The starting design is a helical minibinder of 74 residues, modelled against the iron donor protein CyaY from Alphaproteobacteria.

Target sequence: MKDNLKNIAQKTLDDFFSLIEENYEEFDVDFEEEVLKFEKDDQIYILSFHEPTSQIWLSSPISGAHHFELKDKNNSKSWFSTRDLKLNLYDLILNEINK

Starting binder: MTKKQLKQIYNIVKEAFEYEDLKTVFKMIRKIVSDEELYENGKLSGYILNPKDYGLSDKEIRKLILKEAKKELN

Co-folded model of the target and the binder:
Amino acid sequence: MKDNLKNIAQKTLDDFFSLIEENYEEFDVDFEEEVLKFEKDDQIYILSFHEPTSQIWLSSPISGAHHFELKDKNNSKSWFSTRDLKLNLYDLILNEINK
Amino acid sequence: MTKKQLKQIYNIVKEAFEYEDLKTVFKMIRKIVSDEELYENGKLSGYILNPKDYGLSDKEIRKLILKEAKKELN
Repeated sequence: MKDNLKNIAQKTLDDFFSLIEENYEEFDVDFEEEVLKFEKDDQIYILSFHEPTSQIWLSSPISGAHHFELKDKNNSKSWFSTRDLKLNLYDLILNEINK
Repeated sequence: MTKKQLKQIYNIVKEAFEYEDLKTVFKMIRKIVSDEELYENGKLSGYILNPKDYGLSDKEIRKLILKEAKKELN
């Protein structure tokens, strides 16, 4: 189970890497040492998987630091903020960078 | 280091709470600032780049980083 969460988180970070690299040319993307960074001007986004808590940790230059847990409801898995259960990881990032 | 970078570091460290290791935190910080930019802030550079030199727990180092960063943001 713990290995499955790490694999899912890695897939999520890989998906973000591809999404940003392919669709958001204004961002420089770096995915080294299991930390995903994408940067535009002086705005730096960072995602990392925190193994002890099985959380994806996000640092946003706009909204600050967030921790996300994987929620499995109705056979649908999504990463949701530990502090705002309505806040989805994908929606947060896409809403910020599409502005 | 700019105040924008320092604020982002502060938020990352603050949200780590009382987790027992700062490995992820330090990896994230090093994506924001270079070692050279950290050396411009003497105390923070020591805490972040050489935390083991202080003989303190990660919880104690977190508190020192937060105190120093908050002071510099004011």

The binder lays its first two helices across the target's sheet. On helix 1, Lys4 and Glu15 form salt bridges with the target's Asp42 and Arg83, while Gln8 hydrogen-bonds to the target's Ser59 and the backbone of Ile44. The binder's Ala16, Tyr19, Thr24 and Met28 surround the target's Trp57, and its Met28, Lys31 and Ile32 cover the target's Ile46.

Every structure and outcome here is computed, and none comes from a binding experiment. Each round mutates the best binder so far, called the parent.

## Round 1

Glutamate 15 to arginine and lysine 27 to arginine make the design much less likely to bind, by the model. No reliable pose emerges. In the parent, Glu15 pairs with the target's Arg83 and Lys27 rests on its Val35. Reversing the charge at 15 could cause repulsion, but the two mutations are not separated.

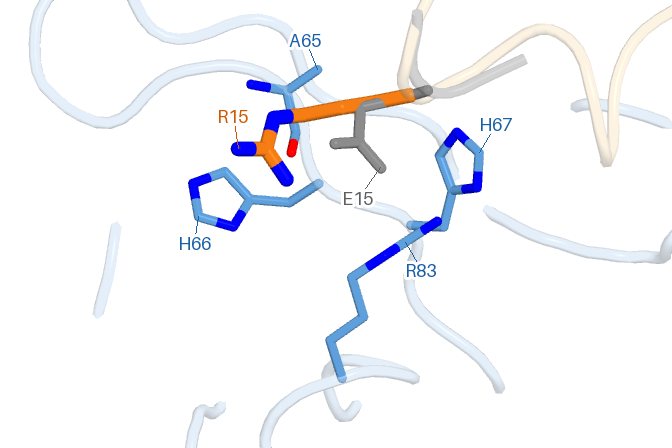
Glutamate 15 to arginine, overlaid on the parent's pose near the target's Ala65, His67 and Arg83, with the old side chain gray, the new one orange and target residues blue. Only one of the repeated predictions is pictured each time, with dashes for its possible hydrogen bonds; a bond that most other predictions lack is treated as absent in the text.

## Round 2

Isoleucine 12 to glutamate, glutamate 15 to serine, alanine 16 to valine and methionine 28 to phenylalanine sharply lower the predicted chance of binding. The model finds no convincing placement. Plausibly, Glu12 puts a charge where isoleucine packs against the target's Ser59, Ser15 forfeits the salt bridge, and the larger Val16 and Phe28 crowd the target's Trp57.

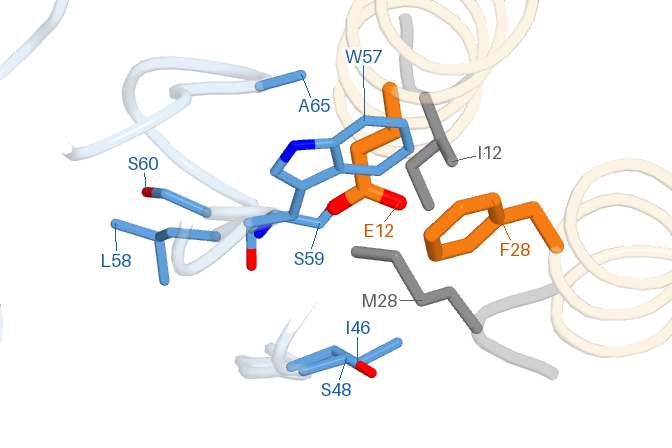
Methionine 28 to phenylalanine and isoleucine 12 to glutamate, overlaid on the parent's pose near the target's Ile46, Trp57 and Ser59.

## Round 3

With glutamate 15 to arginine, phenylalanine 17 to tyrosine, valine 25 to alanine and isoleucine 32 to valine, the modelled likelihood of binding is about unchanged, and the parent stays. Arg15 lies near the like charge of the target's Arg83 but hydrogen-bonds to its His67 and Thr82, which may compensate. Charge reversal alone therefore cannot explain round 1. Val32 still packs against the target's Ile46, and positions 17 and 25 remain marginal.

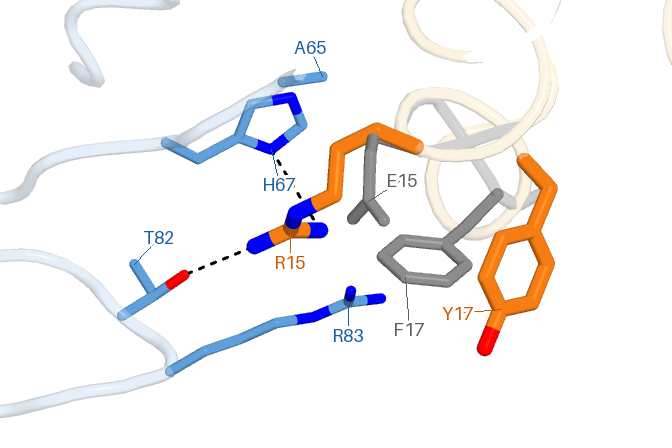
Glutamate 15 to arginine and phenylalanine 17 to tyrosine, with the target's His67, Thr82 and Arg83.

## Round 4

Glutamine 8 to glutamate and glutamate 15 to glutamine leave the binder far less likely to bind in the model. It has no dependable pose. Glutamate lacks the amide hydrogens that Gln8 can donate near the target's Ile44 and Ser59, and neutral Gln15 cannot form a salt bridge. Both exchanges preserve shape, so polar chemistry is the likely cause.

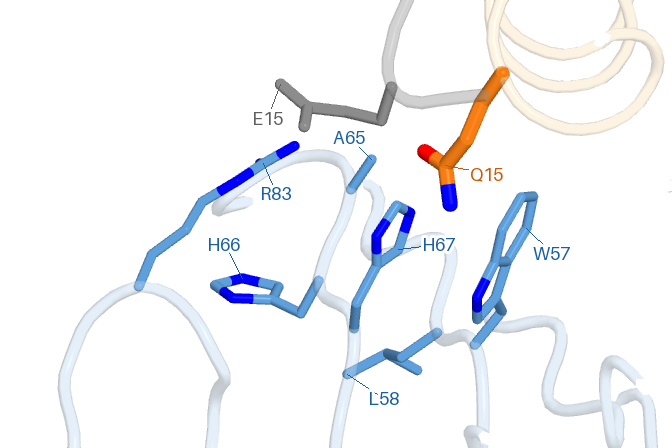
Glutamate 15 to glutamine, beside the target's Ala65, His67 and Arg83.

## Round 5

Lysine 14 to aspartate, lysine 27 to arginine, serine 45 to glycine and alanine 69 to leucine make binding more likely by the model, and this variant becomes the parent. Arg27 lies against the target's Val35, as lysine did. The other positions, in helices 1, 4 and 5, make no lasting target contact, so the interface offers no clear explanation.

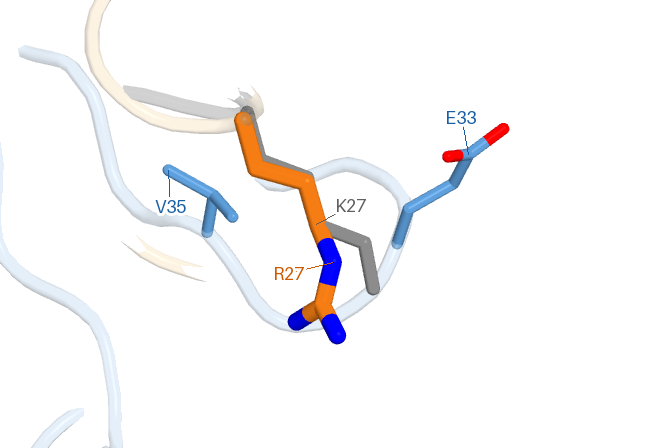
Lysine 27 to arginine, beside the target's Glu33 and Val35.

## Round 6

After glutamine 8 to valine and valine 25 to alanine, predicted binding is much less likely. The complex is not placed with confidence. Ala25 was tolerated in round 3, so suspicion falls on Val8, whose side chain cannot make glutamine's hydrogen bonds to the target's Ile44 backbone and Ser59.

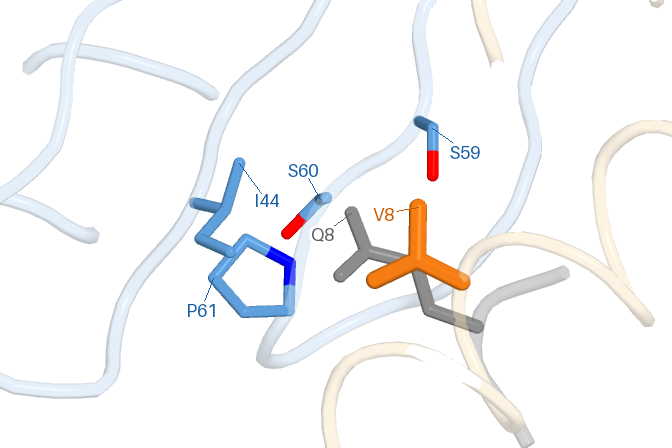
Glutamine 8 to valine, near the target's Ile44 and Ser59.

## Round 7

Isoleucine 12 to valine, alanine 16 to glycine, glutamate 18 to isoleucine and tyrosine 19 to lysine cut the modelled chance of binding steeply. Val12 only grazes the target's Ser59, Gly16 loses its Trp57, and Ile18 gives up a salt bridge with its Arg83. In the loop, Lys19 keeps the target's His50 and Thr53 but loses Gln55, Trp57 and His67. A new hydrogen bond from the binder's Asp21 to that His50 apparently cannot offset the thinner packing.

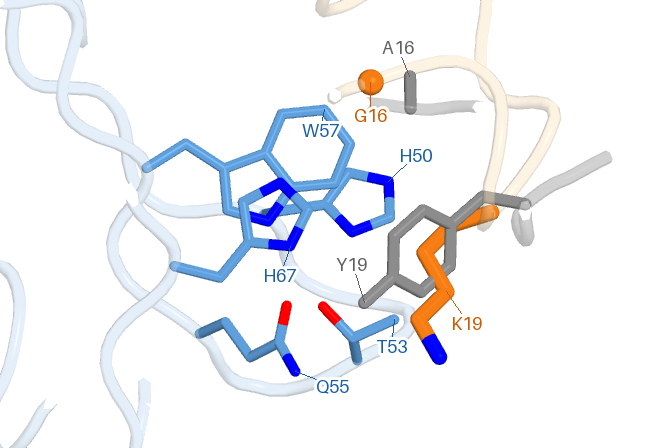
Tyrosine 19 to lysine and alanine 16 to glycine, with the target's His50, Trp57 and His67.

## Round 8

Tyrosine 39 to lysine and aspartate 58 to serine give a design that the model finds more likely to bind, and both are carried forward. Neither position, in helices 3 and 5, steadily touches the target before or after. An effect on the binder's own fold or charge is possible, but contacts do not show the cause.

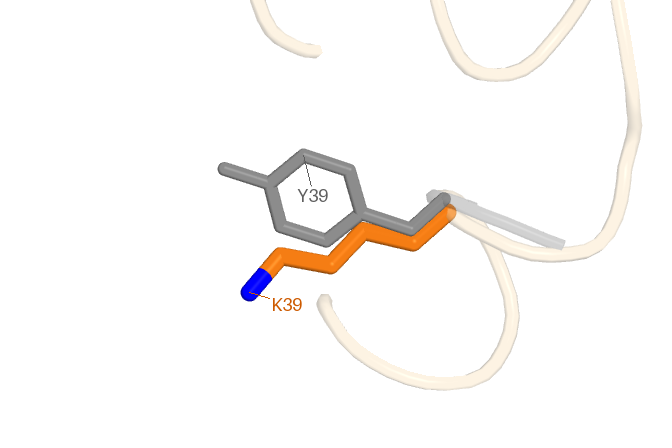
Tyrosine 39 to lysine, with no target residue near enough to draw.

## Round 9

Glutamate 15 to aspartate, threonine 24 to alanine, arginine 27 to asparagine and isoleucine 32 to lysine render binding far less likely in the prediction. No trustworthy pose remains. The three shortened side chains may fall short of their partners on the target: Arg83 for position 15, His50 and Trp57 for 24, and Val35 for 27. Lys32 would bring a charge against the target's nonpolar Ile46.

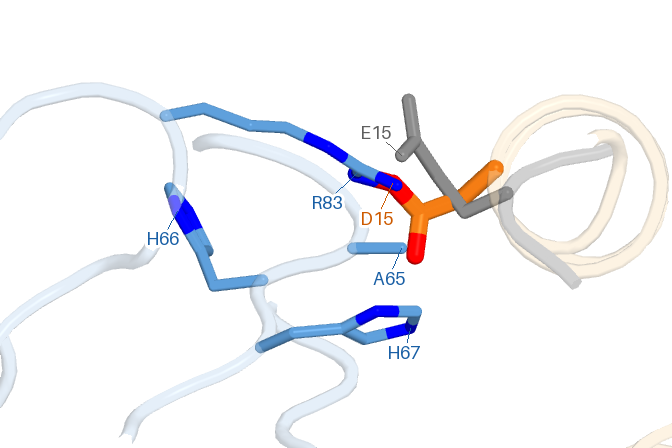
Glutamate 15 to aspartate, near the target's Ala65 and Arg83.

## Round 10

The variant with isoleucine 12 to aspartate, aspartate 21 to lysine, lysine 31 to arginine and isoleucine 32 to leucine is much less likely to bind, by the model. Its placement is uncertain. As in round 2, an acid replaces nonpolar packing on the target's Ser59. Arg31 and Leu32 could also alter the fit over the target's Ile46, while position 21 starts with little contact to lose.

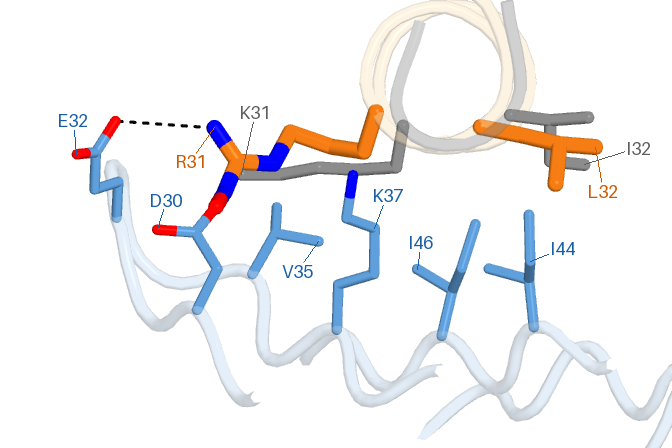
Lysine 31 to arginine and isoleucine 32 to leucine, overlaid on the parent's pose near the target's Asp30, Lys37 and Ile46.

## Round 11

Isoleucine 48 to valine and arginine 62 to tyrosine leave the design about as likely to bind as before in the model, and neither is kept. Both sit away from the interface, in helices 4 and 5. The binder's Asp21 gains a hydrogen bond to the target's His50, and its Met28 loses contact with the target's Ser59.

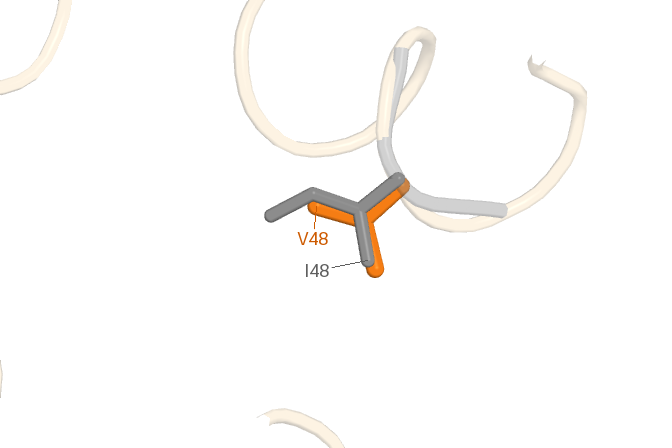
Isoleucine 48 to valine, with no target residue close enough to show.

## Round 12

Glutamate 15 to asparagine and lysine 31 to tryptophan greatly reduce the computed likelihood of binding. Asn15 hydrogen-bonds to the target's Arg83, and Trp31 packs broadly over its Val35, Lys37 and Ile46. However, the salt bridges to the target's Arg83 and Asp30 both disappear, suggesting that these neutral contacts are poor substitutes.

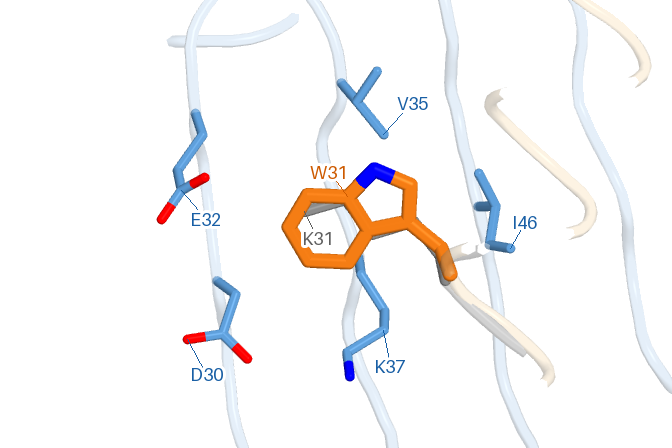
Lysine 31 to tryptophan, among the target's Asp30, Val35, Lys37 and Ile46.

## Round 13

Phenylalanine 17 to tyrosine and methionine 28 to tryptophan produce a binder far less likely to bind, as modelled. Tyr17, tolerated in round 3, loses only a faint contact. Trp28 adds packing on the target's Val35 and Leu58 and a hydrogen bond to its Ser48, yet the binder's Thr24 leaves the target's His50 and Trp57. The bulky ring may be propping helix 2 off the sheet.

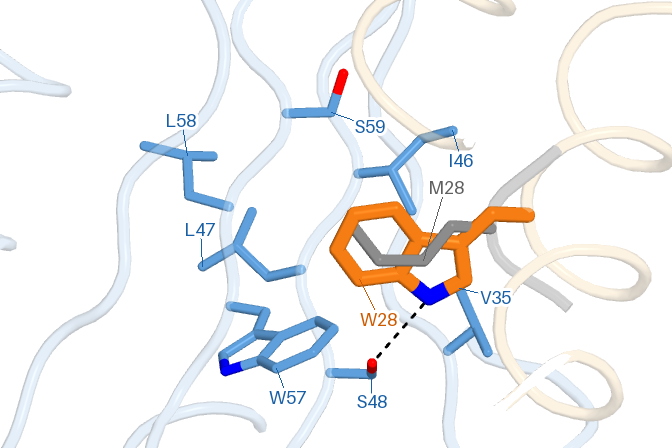
Methionine 28 to tryptophan, against the target's Ile46, Ser48 and Trp57.

## Round 14

With proline 51 to alanine and arginine 62 to tyrosine, the model rates binding more likely, making this the new parent. Neither residue has a steady target contact. The binder's Asp21 and Met28 change contacts just as in round 11, which brought no gain, so those shifts explain little. Alanine may suit helix 4 better than proline, though it is not tested alone.

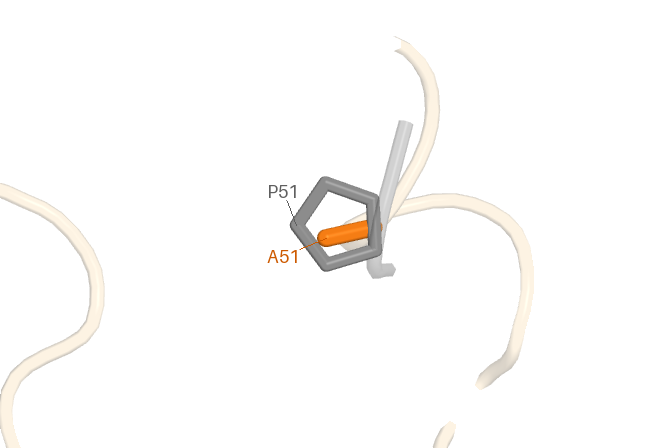
Proline 51 to alanine, with no target residue within drawing range.

## Round 15

Glutamate 15 to proline, aspartate 21 to glutamate, valine 25 to phenylalanine and arginine 27 to phenylalanine make predicted binding much less likely. Pro15 loses the salt bridge and may distort helix 1. Glu21 moves from the target's His50 to Pro52, Phe27 moves from its Val35 to Glu33, and Phe25 makes no stable contact. The binder's Tyr19 and Thr24 also lose the target's His67 and Trp57, respectively.

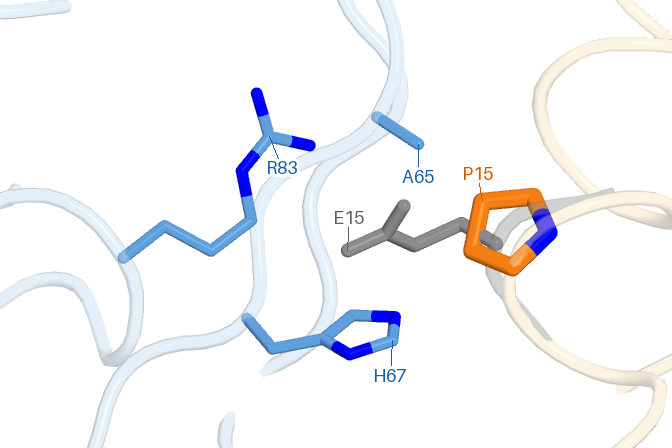
Glutamate 15 to proline, near the target's Ala65, His67 and Arg83.

## Round 16

Glutamine 8 to phenylalanine, asparagine 11 to phenylalanine, aspartate 21 to leucine and lysine 31 to tyrosine leave the design far less likely to bind, by the model. No pose is well defined. The replaced Gln8, Asp21 and Lys31 supply polar bonds to the target's Ser59, His50 and Asp30, respectively, and losing these probably matters. Phe11 adds bulk where asparagine just brushes the target's Gly64 and Ala65.

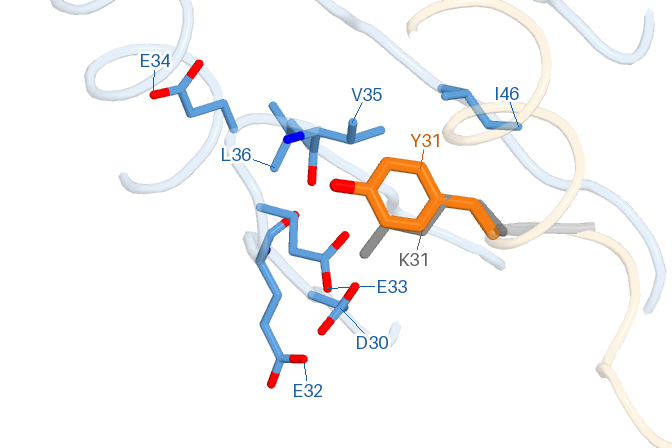
Lysine 31 to tyrosine, overlaid on the parent's pose near the target's Asp30, Val35 and Ile46.

## What the target wants

The best design comes from round 14 and includes the mutations of rounds 5 and 8. It is far more likely to bind than the start, by the model, and its interface is confidently predicted.

Final binder: MTKKQLKQIYNIVDEAFEYEDLKTVFRMIRKIVSDEELKENGKLGGYILNAKDYGLSSKEIYKLILKELKKELN

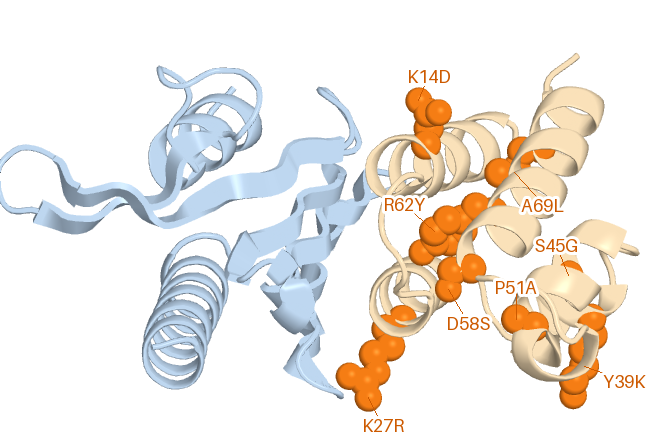
The whole final complex, with the target pale blue, the binder pale orange and side chains that differ from the start as orange spheres.

The predictions favor preserving the original binding face, since only position 27 among the retained mutations touches the target. Because mutations came in groups, the preferences at single positions are inferences.

At the center, the target's Trp57 and Ile46 appear to want close, largely nonpolar packing: a small Ala16, an aromatic Tyr19, a compact Thr24, a flexible Met28, and isoleucine or valine at 32. Nearby, Ile12 covers the target's Ser59 and Arg27 its Val35.

Around this center, the predictions favor matched polar partners: Gln8 for the target's Ile44 backbone and Ser59, Asp21 for its His50, and Lys4, Glu15 and Lys31 for its Asp42, Arg83 and Asp30. Lys4 is never varied, and arginine at 15 is tolerated in one combination.

They argue against acids at 12, large rings at 28 or 31, proline at 15, and giving up the amide at 8 or the ring at 19. With that face intact, the predicted gains come from rounds that mostly change residues outside the interface.